Student: What surface does this minibinder cover on its target, an MPN domain-containing protein from Chloroflexota?

Target sequence: MKYADLPKSEQPSHKIHEYGGKVLTPAELLALATFGMPSTSEKLGELYKEYGGLSRIPRHRILEIDGLGEKTADAIQAIVELTRREIVARKPDRVSIHCPQDAADLVMYEMSQLEVEQLRVILINTRNEVMRVVNLYQGTANSSNVRISEVFRDAIRENATGIILVHNHPSGNPDPSPEDVQLTRAAAESGKMLDIRVFDHIIVGANGTYRSLKEAGLGF

Starting binder: SDDDLRDREYTPEQKRVFRREFARALDYDEEGMEELMREFRRVYAEPDFKERLRRLAARIHERALRR

Co-folded model of the target and the binder:
């Protein structure tokens, strides 16, 4: 029995043309991909379900199906390889920031482990998406040595509409120093002059702790 | 005081002019950019603020070329 012998509305080619691949079963998708018959494609669909994915099906199990041979097994391996390459080449979606926790989560794993103080700037676009994270200072630098021009340099070059300041305290204590508050205040005021919003200043401590200076009313 | 700075409002033209001069200085002299910020804070409400910023930017540019 061929797929052309089914009512048109049940044929995989009609379904994919009219409604897209989401409405097809794995067996129907495999039938299209391998030019398979209903009987052999149903058996491939059972293997897909049994192994939990196309890439997990052993080649010899495909070859055991009457009516399938090396050509179909090669086609399936080719599909798996193309899929693997697409996944590896895929760039991640941009991260969105809607609250202080989102900003902290972005940097927490790396910055909570640093043995020296680093100051970074998160560049934000008009949709509250992270454009880039810029490392301004590391090592012996502290907030009293940070120039406001350096805070805004990359935001201006890349046309960011906002920034978030982030830094770590190697001590593990996320409470701000007076210098941290002074930097925040200067940055917020300068942002008004440059039309670049300073959303927050996040200080990362130990064990997943952080402090939002915006929420604390410090510098803003 | 710091509270006075936090309450300042700038017109769209004041921000546009400052951002333009600041952006032009980014490639030359980091200390010059801080000078531009200080000057803008002093003169942003004065009628000749554009000319004062341009003159400062010109001096910064000349200093950078001598290096």

Tutor: It covers two helical stretches and their adjoining loops. There the target's hydrophobic I148, I156, M193, L194 and I196 lie among charged residues, including R147, R153, R157, K192 and D195. All structures and binding effects here are computed estimates, with no experimental test behind them.

Student: The binder has 67 residues, so higher numbers belong to the target. Calling the best design so far the template, what does R41K+H61K do to the starting one?

Tutor: The modelled interface improves. In helix 3, K41 still rests against the target's M193 but lacks the salt bridge that R41 makes to E189. Position 61, in helix 4, has no lasting target contact either way. The contacts don't explain the gain, but both swaps enter the template.

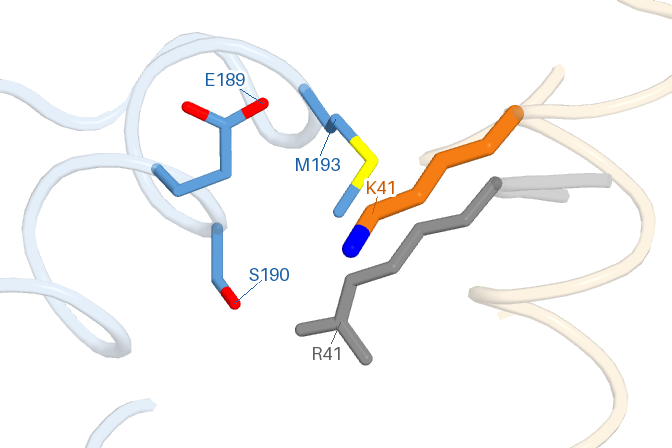
R41K near the target's E189, S190 and M193, with the old side chain gray, the new one orange and target residues blue. These views use one predicted model apiece and draw its polar contacts as dashes; some don't hold up in repeat predictions, and the text doesn't count them.

Student: How does R6M+D27W+F40K compare?

Tutor: It is predicted to be very damaging, and the binder cannot be placed reliably. In the template, loop residue D27 forms salt bridges with the target's R153 and R157, F40 in helix 3 lies against M193, and R6 in helix 1 has no steady partner. Losing the acid or putting a charge beside methionine could each be costly.

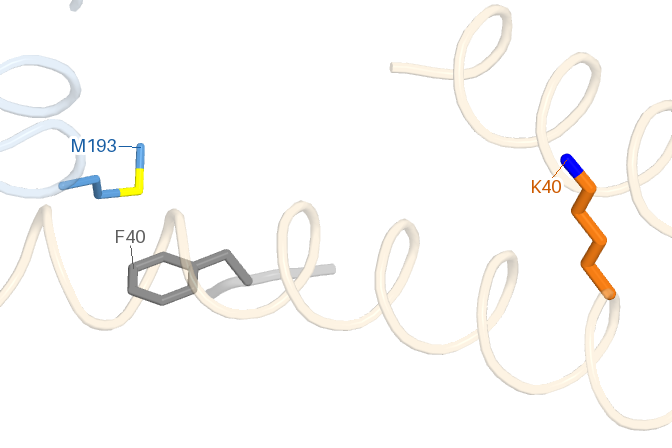
F40K beside the target's M193, with the variant laid onto the template's pose.

Student: What about F18Y+E34D?

Tutor: That pair is expected to hurt. Y18 in helix 2 keeps the phenylalanine's contacts with the target's M193 and L194. In helix 3, D34 trades a glancing touch on I148 for a salt bridge to R147. Perhaps the tyrosine hydroxyl suits its nonpolar neighbours poorly, though the shorter acid could also be responsible.

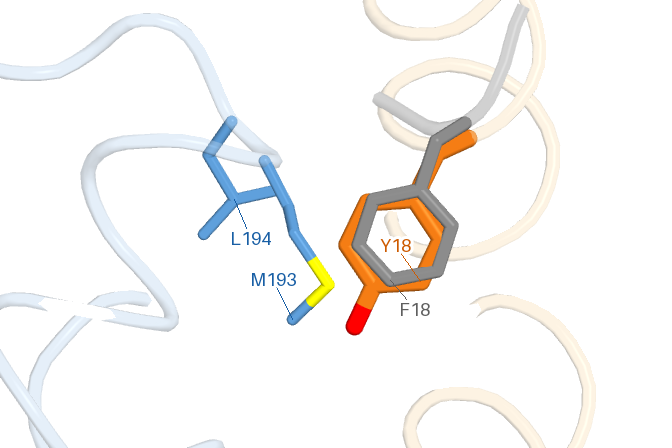
F18Y with the target's M193 and L194.

Student: And the variant L26F+D27N?

Tutor: The modelled interface deteriorates sharply, leaving no dependable pose. The template's L26, in helix 2, leans on the target's R153, while D27 pairs with R153 and R157. Asparagine has no charge to offer those arginines, and a rigid ring may fit badly where leucine sits.

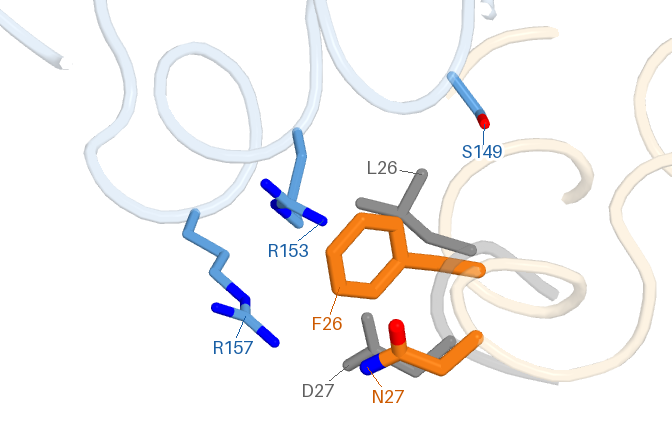
L26F+D27N with the target's S149, R153 and R157.

Student: What happens with R6S+F18I?

Tutor: It is expected to hurt badly, and no convincing bound arrangement emerges. Since R6 has no regular target contact, suspicion falls on position 18, where a shorter, branched isoleucine may fail to cover the target's M193 and L194 as the ring does. The swaps come together, so that remains an inference.

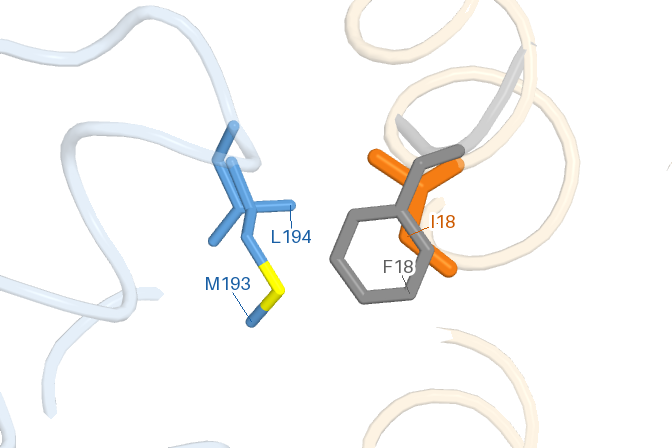
F18I with the target's M193 and L194.

Student: How does D27E+E30K+F40N fare?

Tutor: It is predicted to be severely damaging, with the binder's placement uncertain. The template's E30, in helix 3, touches the target's R147, hydrogen-bonds to S149 and pairs with R153, although it lies near the like-charged E150. Lysine there might repel the arginines. Meanwhile, D27E lengthens a bridging acid and F40N takes a hydrophobic partner from M193.

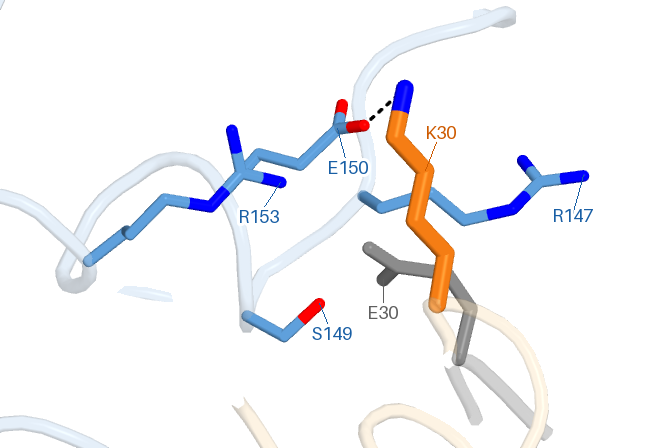
E30K among the target's R147, S149, E150 and R153.

Student: What comes of K15Q+E30P+K41R?

Tutor: This variant is predicted to be advantageous and becomes the template. Q15 in helix 2 gives up a salt bridge to the target's D195, but stays against it and hydrogen-bonds to the backbone of K192. P30 only grazes R147 and S149, while the binder's E31 gains a salt bridge to R147. The restored R41 touches M193, as lysine does. Proline often suits the start of a helix and may also relieve repulsion from E150, but no swap can take sole credit.

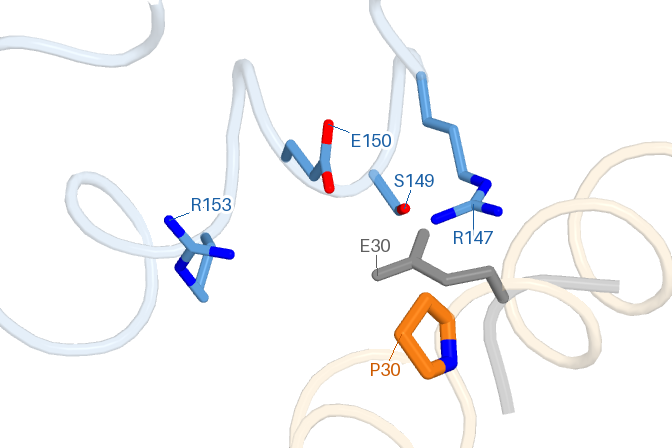
E30P with the target's R147, S149, E150 and R153.

Student: What does D7F+Q15H+F40I do from there?

Tutor: The modelled interface deteriorates greatly, and no trustworthy pose remains. D7 in helix 1 only brushes the target's K192, so the other swaps have more contact at stake. Histidine may miss glutamine's bond to the K192 backbone, and isoleucine may meet M193 less well than F40 does.

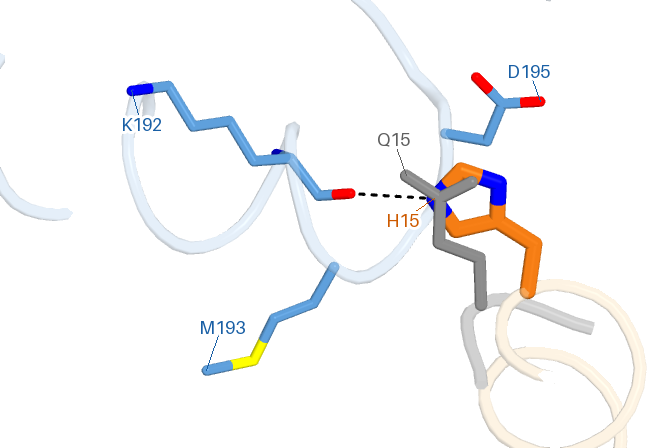
Q15H near the target's K192, M193 and D195.

Student: And R6D+Q15Y?

Tutor: That is expected to hurt a great deal, with no reliable complex to inspect. Tyrosine may be too bulky where Q15 meets the target's K192 and D195. R6 has no stable target contact, but reversing its charge could still affect the binder's fold or longer-range attraction.

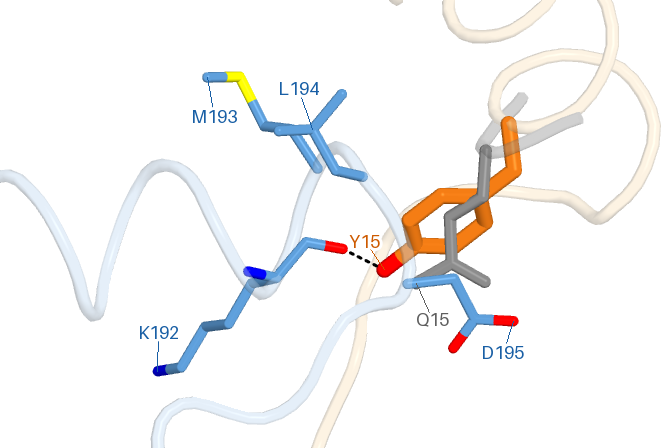
Q15Y with the target's K192, M193, L194 and D195.

Student: What is the effect of A23I+E34Y+M37F?

Tutor: It is predicted to be damaging. I23 in helix 2 sits more fully on the target's I156 than alanine does, but the binder's L26 loses that contact. F37 in helix 3 keeps I148 and M193 and adds S190 and L194. Y34 merely skims V146 and I148, giving up glutamate's hydrogen bonds to the backbone of I148 and S149. The added packing apparently fails to repay those losses.

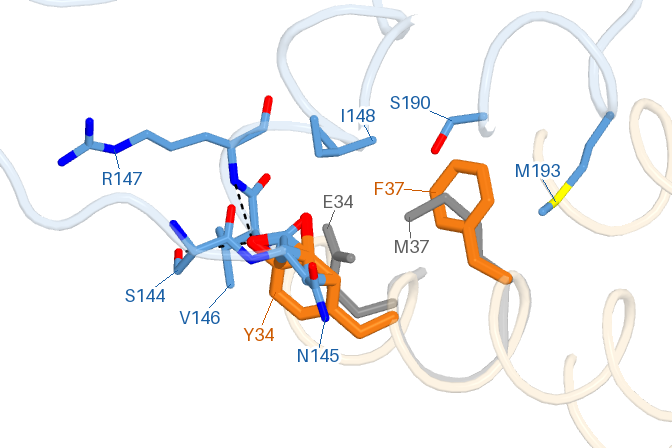
M37F+E34Y with the target's S144 through I148, S190 and M193.

Student: How about F40R+R41Y?

Tutor: The modelled interface deteriorates severely, and the binder finds no clear position. Both original side chains lie against the target's M193. Lysine and arginine each serve in a template at 41, whereas every replacement of F40 so far accompanies a large loss. That points toward F40R without clearing R41Y.

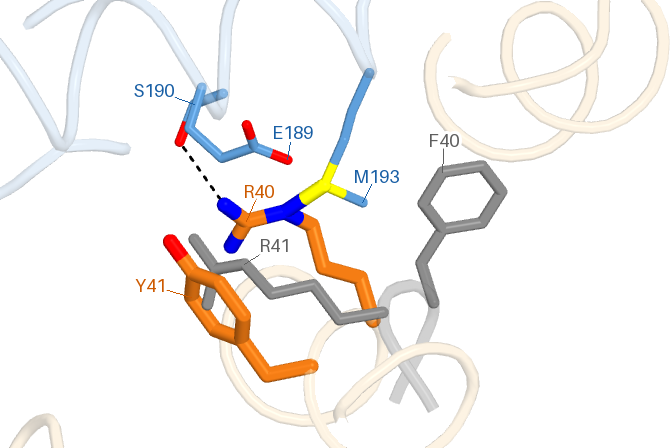
F40R+R41Y near the target's E189, S190 and M193.

Student: What does A25L+D29G give?

Tutor: It is expected to help, and both swaps join the template. Neither position 25 in helix 2 nor 29 in the following loop holds a target contact, before or after. Elsewhere, the binder's R19 gains a hydrogen bond to the target's A160 backbone, and E34 now lies against R147 and hydrogen-bonds to S149. The effect seems indirect: leucine may steady the helix, and glycine may ease the turn.

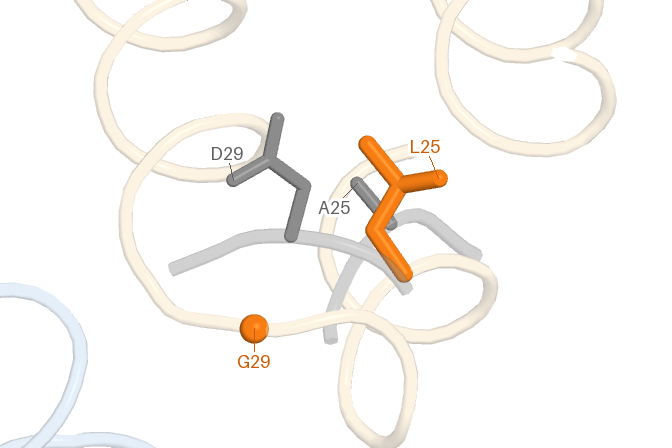
A25L+D29G, with no target residue close enough to be drawn.

Student: How does L26W+E34Y turn out?

Tutor: It is predicted to be highly damaging. W26 meets the target's R153, I156 and R157 as leucine does, but the binder's D27 loses its salt bridge to R157, and R19 moves from A160 and I196 toward the I156 backbone and L194. Y34 rests on I148, without glutamate's salt bridge to R147 or hydrogen bond to S149. The larger rings plausibly disrupt polar pairing at both sites.

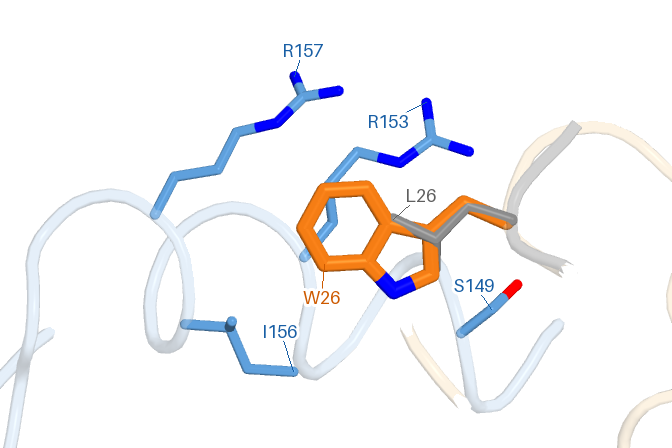
L26W with the target's S149, R153, I156 and R157, the old binder laid onto the new pose.

Student: And L5N+Q15K+L26E?

Tutor: This variant is expected to hurt greatly. Position 5 in helix 1 stays without a firm target contact, and K15 regains the D195 salt bridge but loses the bond to the K192 backbone. E26 pairs with the target's R157 while D27 loses that bridge. Both position 26 and the binder's R19 let go of I156, and R19 also loses A160. The new acid may simply compete with D27 while sacrificing hydrophobic cover.

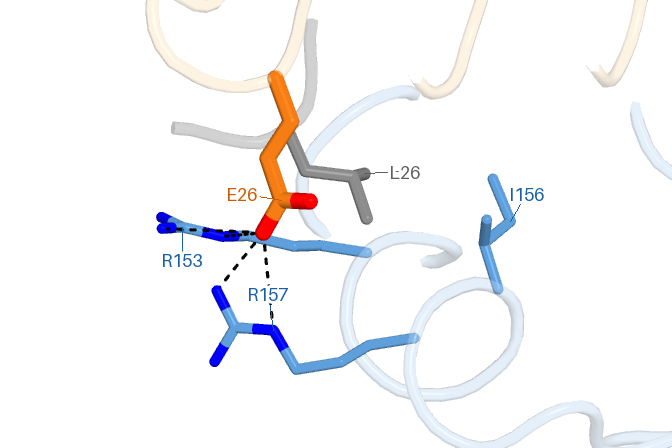
L26E with the target's R153, I156 and R157.

Student: What happens with F22N+F40W?

Tutor: The modelled interface deteriorates steeply, and the binder shifts. N22 in helix 2 keeps the target's I156 and L194 and hydrogen-bonds to the L194 backbone, but loses S149. W40 reaches L194 as well as M193. The binder's Y10 leaves K192 and M193, joining F18 against D195, while Y44 meets M193 and Q15 loses its bond to K192. Removing one ring and enlarging another may upset the fit.

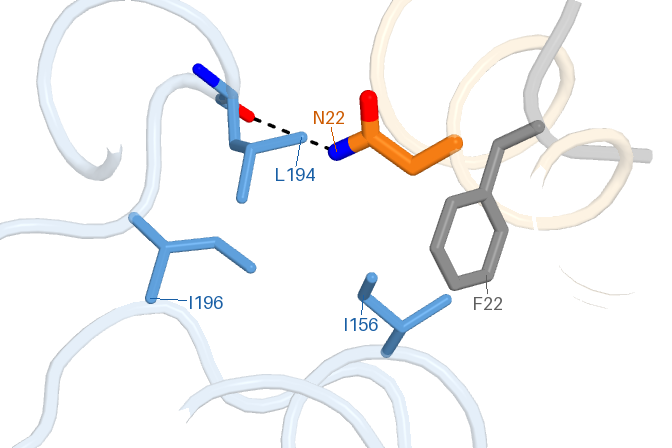
F22N with the target's I156, L194 and I196, the old binder laid onto the new pose.

Student: Which design is best overall?

Tutor: The template carrying K15Q+A25L+D29G+E30P+H61K, with position 41 back at arginine. Its interface is confidently modelled and predicted to be far better than the starting one.

Final binder: SDDDLRDREYTPEQQRVFRREFARLLDYGPEGMEELMREFRRVYAEPDFKERLRRLAARIKERALRR

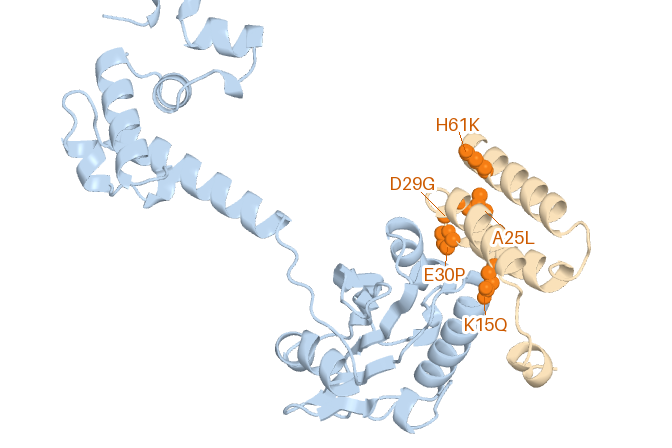
The final complex, with the target pale blue, the binder pale orange and side chains that differ from the start as orange spheres.

Student: So what does this target want from a binder?

Tutor: The predictions favor a closely fitted hydrophobic centre. The binder's F18, M37 and F40 gather on the target's M193, supported by Y10 and R41. F18 and F22 cover L194, and F22 and L26 cover I156. Around that centre, they favor acids at 27 and 34 facing R157 and R147, with Q15 and R19 hydrogen-bonding to the target's backbone. L25, G29 and P30 appear to suit the region joining helices 2 and 3.

They disfavor replacing the phenylalanines at 18, 22 and 40, putting a ring or an acid at 26, putting a ring at 15 or 34, and removing the charge at 27. Because every variant combines swaps, these preferences are inferences. Across the series, an added salt bridge or extra packing does not ensure better predicted binding, especially when it displaces existing contacts.